Designing a minibinder for a DUF6894 protein

A histidine sits on a strand of the target, a DUF6894 domain-containing protein from Lichenibacterium, among acidic and hydrophobic side chains. Every structure and outcome here is a computer prediction, and none is measured.

Target sequence: MARYYFDVQDGRGFHRDEIGDEFDSFEEAREQAQALLPDIAREELPDGDLHVITCDVRDESGRIIYRGKLTFEGTRDPPWVPRLD

Starting binder: MELAEIFRLLAEILDALPPEEAERGASLVRRDQYHIYVSQPMFERAIEMVRGGASAEEIERYMEREIARLPSPNSRARFRELLRLFIAGVRRRR

The model cannot place this 94-residue minibinder on the target with confidence. Each variant mutates the best binder so far, the incumbent, and is compared with it. Mutations carry forward only if the variant ranks better.

1. Problem: A16S in the binder's helix 1 comes with Q33A in helix 2, and neither original residue has reliable contacts. Does the pair help? Solution: The variant scores below the start. Its placement is also uncertain, so contacts cannot explain the drop.

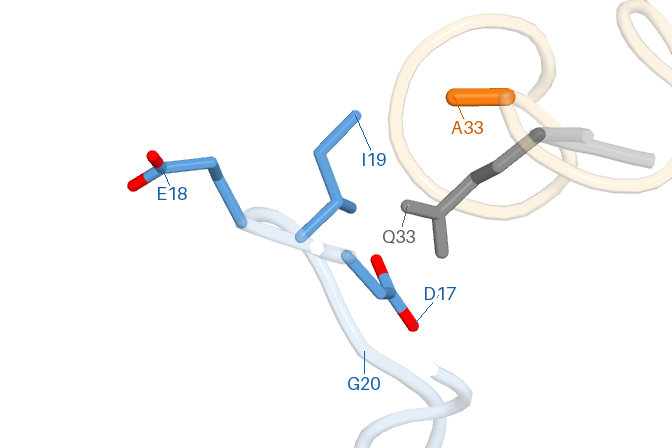
Q33A near target D17, E18, I19 and G20, with the old side chain gray, the new one orange and target residues blue. Each close-up shows one of several predicted models, with close polar atoms joined by dashes; a bond that most other predictions lack is treated as absent in the text.

2. Problem: Still without contacts to go on, what follows from L3E in helix 1 and R30Y in helix 2? Solution: Binding is less likely, by the model. No trustworthy arrangement emerges to suggest why.

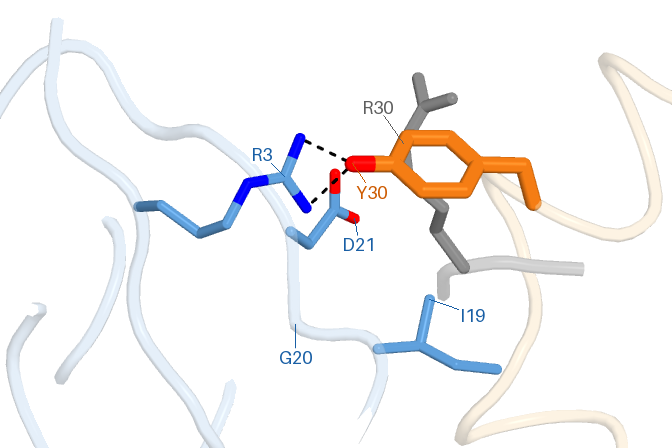
R30Y beside target R3, I19, G20 and D21.

3. Problem: R31Y replaces a helix 2 arginine that has no established partner. How does an aromatic ring fare here? Solution: It ranks better, and this variant becomes the incumbent. The binder now has a defined position, with Y31 resting against target Q32 and L36 and hydrogen bonding to D39. Tyrosine probably suits this target helix because its ring covers nonpolar surface while its hydroxyl reaches the acid.

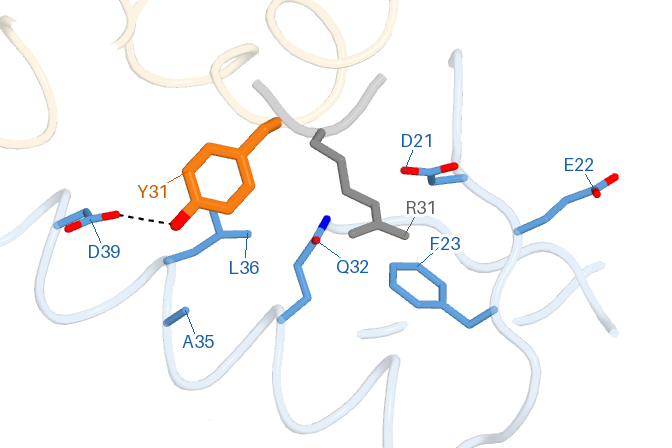
R31Y among target residues including Q32, A35, L36 and D39.

4. Problem: In helix 2, Q33 hydrogen bonds to target H15 and D17 and touches I19, while binder H35 lies against target D39, I40 and E43. What do Q33H and H35L do? Solution: The variant scores far below the incumbent, and its placement becomes unreliable. Histidine may miss glutamine's hydrogen bonds, or leucine may sit poorly between acids.

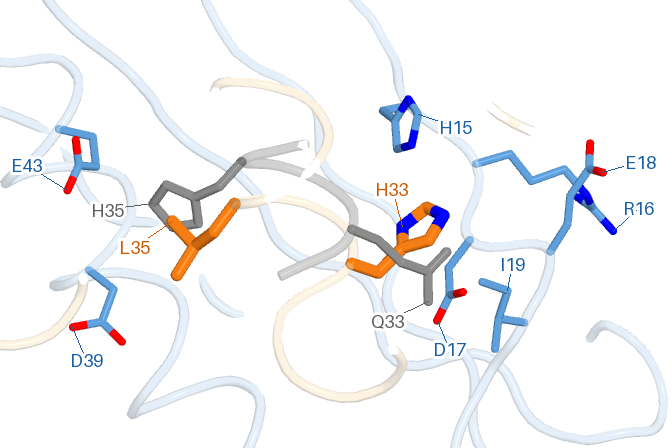
Q33H and H35L with target H15, D17, I19, D39 and E43.

5. Problem: Binder Y31 meets target Q32, L36 and D39. One turn along, Y34 nestles against target V8, D10, H15 and I40, hydrogen bonding to D10. What about Y31W with Y34N? Solution: The pair ranks far worse, with no dependable complex. Asparagine may leave the hydrophobic patch uncovered, and tryptophan may fit badly, but their effects cannot be separated.

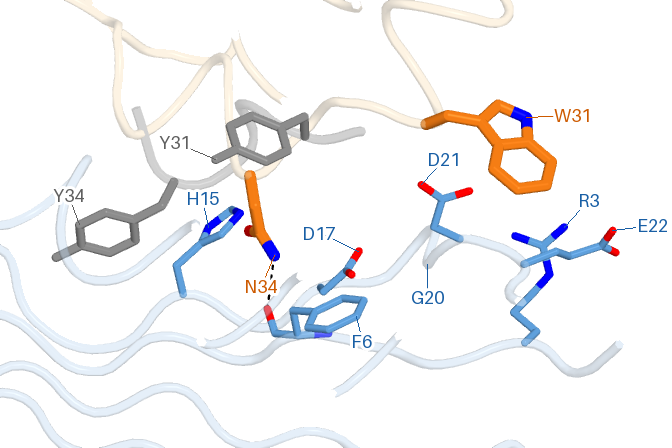
Y34N and Y31W near target F6, H15, D17 and D21.

6. Problem: The binder's loop residue L70 grazes target E43, and R78 in helix 4 forms a salt bridge with target D39. How do L70R and R78Y compare? Solution: By the model, this variant is far less likely to bind. It has no clear placement, and losing the salt bridge is a plausible cause.

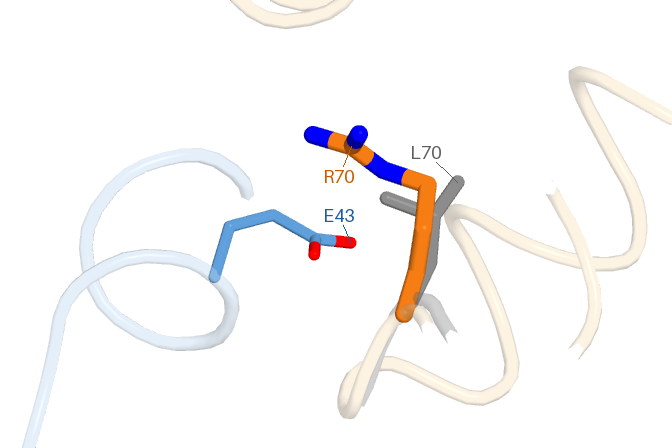
L70R beside target E43, with the variant overlaid on the incumbent's pose.

7. Problem: S75 in helix 4 touches target E43 and hydrogen bonds to it. What does S75H do alone? Solution: It scores below the incumbent, and the model is no longer sure where the binder sits. A rigid, polar ring may fit this spot less easily than serine.

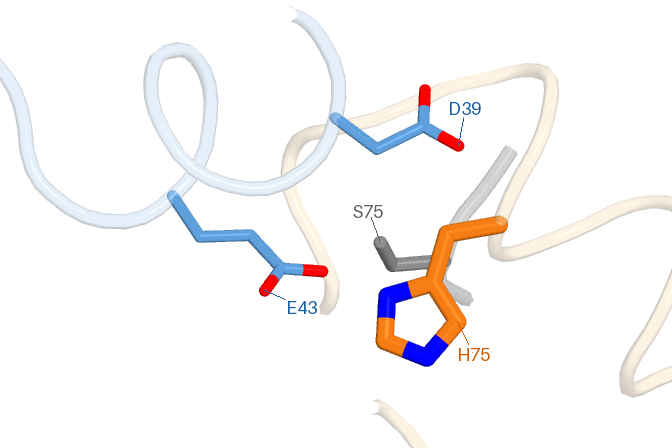
S75H with target D39 and E43.

8. Problem: Q33M and Y34R replace the binder's hydrogen-bond partners for target H15, D17 and D10. How do these long, flexible side chains fare? Solution: The variant ranks far worse and yields no reliable contacts. Methionine cannot reproduce glutamine's hydrogen bonds, and arginine probably matches target V8 and I40 poorly.

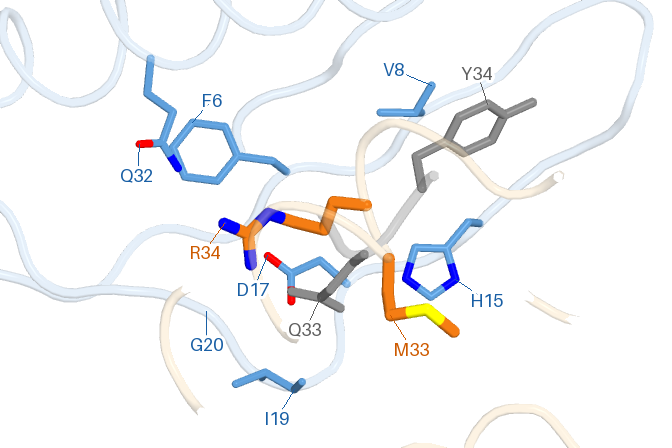
Y34R and Q33M overlaid on the incumbent's pose, near target V8, H15, D17 and I19.

9. Problem: R78H changes only the helix 4 arginine paired with target D39. Where does histidine rank? Solution: It scores far below the incumbent, without a settled position on the target. Histidine is shorter and mostly neutral, so this single mutation suggests that D39 needs a partner with arginine's reach and charge. That reading also fits R78Y.

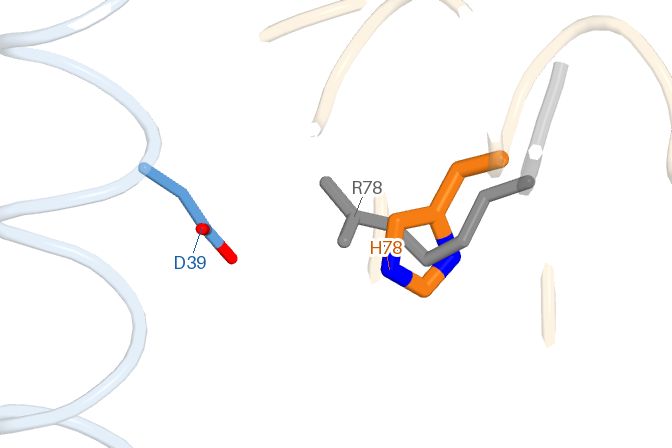
R78H and target D39, with the variant superimposed on the incumbent's pose.

10. Problem: Q33F replaces the glutamine facing target H15, D17 and I19, and L85F changes a helix 4 residue with no consistent target contact. What do the added rings do? Solution: Predicted binding becomes far less likely, and the placement is doubtful. Lost hydrogen bonds could explain this, although L85F might also disturb the binder's own packing.

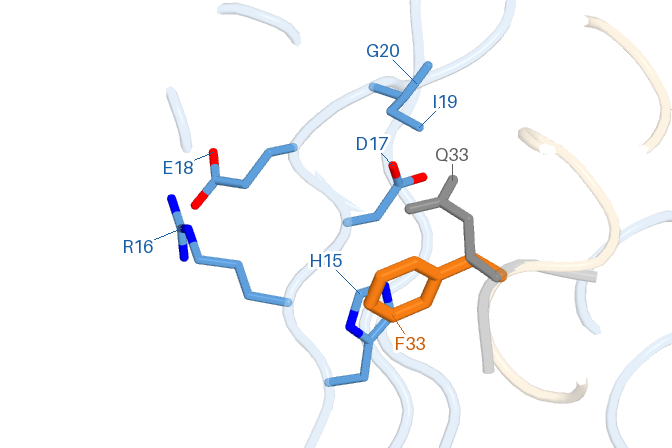
Q33F overlaid on the incumbent's pose, beside target H15 through G20.

11. Problem: In the binder's loop, L70 brushes target E43 and P71 rests against it. What comes of L70A with P71K? Solution: The variant ranks far worse, leaving no credible interface to inspect. Trimming leucine while removing proline may loosen the loop, but neither mutation can be blamed alone.

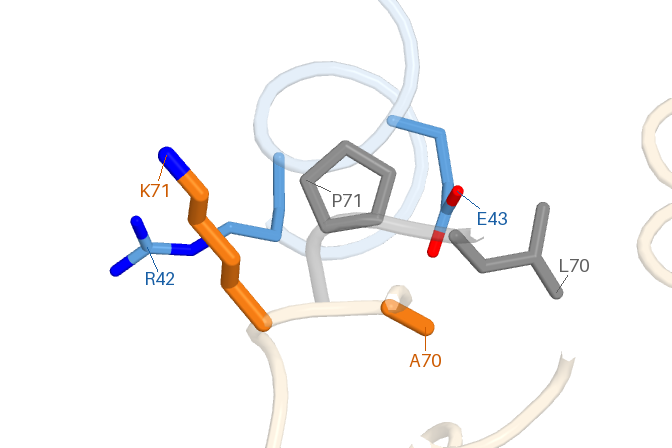
P71K and L70A next to target R42 and E43.

12. Problem: Y31R changes the tyrosine at target Q32, L36 and D39, while S72D changes a loop serine touching target R42 and E43. Do the new charges help? Solution: The variant scores below the incumbent and loses its defined placement. This agrees with tyrosine's earlier advantage over arginine, and the aspartate may also repel target E43.

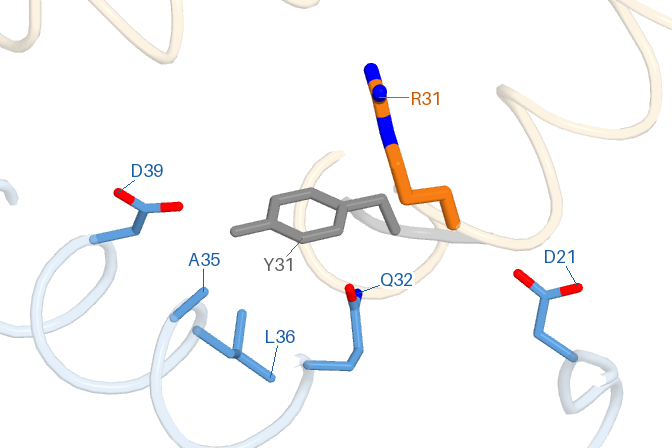
Y31R with target D21, Q32, A35, L36 and D39.

13. Problem: V38 in helix 2 only just reaches target R12, and binder S75 hydrogen bonds to target E43. What happens with V38R and S75L? Solution: This variant ranks far better and takes over as incumbent. Binder R38 forms a salt bridge with target E44 and lies along R12 despite their like charges. Binder L75 rests on target E43 without the hydrogen bond, and binder Y34 gains contact with target G13 and F14, including a hydrogen bond to the G13 backbone. The salt bridge is an attractive explanation, but leucine's packing may contribute too.

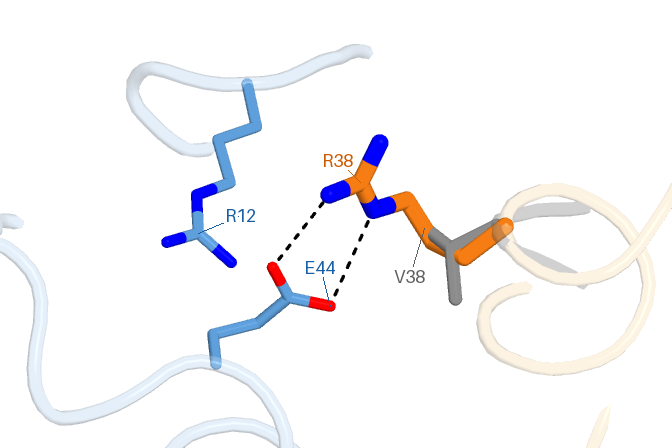
V38R with target R12 and E44.

14. Problem: L3 in helix 1 skims target H15, and binder R38 meets target R12 and E44. How does L3A with R38E rank? Solution: The model finds it far less likely to bind and cannot place it reliably. Glutamate could in principle pair with target R12, but repulsion from E44 may outweigh that. L3A may carry its own cost.

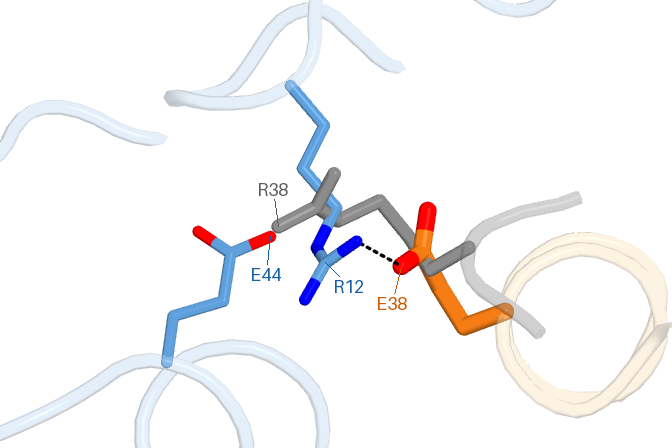
R38E with target R12 and E44.

15. Problem: A11 in helix 1 has no lasting target contact, while binder P71 touches target E43 and makes a backbone hydrogen bond to R42. What do A11F and P71R bring? Solution: The variant scores above the incumbent and replaces it. Binder F11 covers target I19. Binder R71 lies against target R42 and E43, bonds to E43 through its own backbone, and hydrogen bonds to the backbones of E43 and L45. Elsewhere, binder Q33 adds packing against target H15, target D39 trades its hydrogen bond with binder Y31 for one with S72, and binder Y34 leaves target G13. Either the hydrophobic cover or the loop's new bonds could account for the gain.

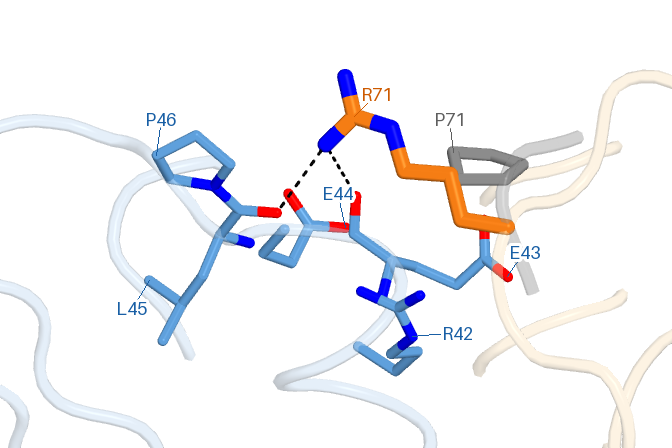
P71R alongside target R42 through P46.

16. Problem: Binder Q33 hydrogen bonds to target H15 and D17, and binder Y34 bonds to target D10 while covering V8, H15 and I40. What results from Q33F with Y34I? Solution: The variant ranks far worse. Binder F33 touches target F6 and D17, and binder I34 keeps tyrosine's packing partners, but those hydrogen bonds vanish. Although binder R38 gains contacts, binder F7, Y31 and Y37 lose touch with target H15, L36 and G13, respectively. Packing alone apparently cannot replace the polar pairing here.

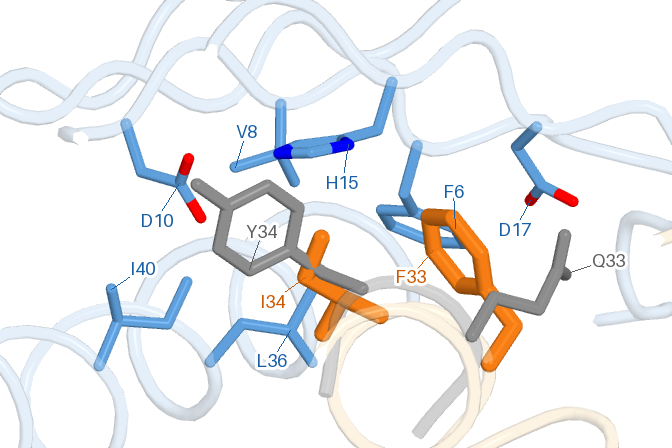
Y34I and Q33F among target F6, V8, D10, H15, D17 and I40.

The best design is variant 15, which carries A11F, R31Y, V38R, P71R and S75L. It ranks far better than the start, and its interface is predicted with confidence.

Final sequence: MELAEIFRLLFEILDALPPEEAERGASLVRYDQYHIYRSQPMFERAIEMVRGGASAEEIERYMEREIARLRSPNLRARFRELLRLFIAGVRRRR

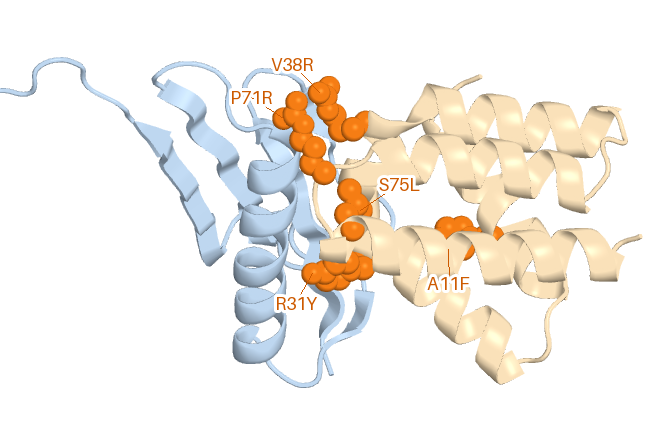
The final complex, with the target pale blue, the binder pale orange and side chains that differ from the start as orange spheres.

The predictions favor a binder whose helix 2 combines packing with hydrogen bonds. That means tyrosine at 31 against target Q32 and L36, glutamine at 33 for target H15 and D17, and tyrosine at 34 to cover target V8 and I40 while bonding to D10. Binder H35 and Y37 extend this face, and phenylalanines at 7 and 11 cover target I19. Arginines at binder 30, 38 and 78 pair with target D21, E44 and D39, respectively, while binder L70, R71, S72 and L75 surround target E43.

Single mutations give the clearest guidance: prefer tyrosine to arginine at 31, keep arginine at 78, and avoid histidine at 75. With less certainty, since the mutations come in pairs, the predictions also disfavor acids at binder 38 and 72, and replacing the hydrogen-bonding side chains at 33 and 34.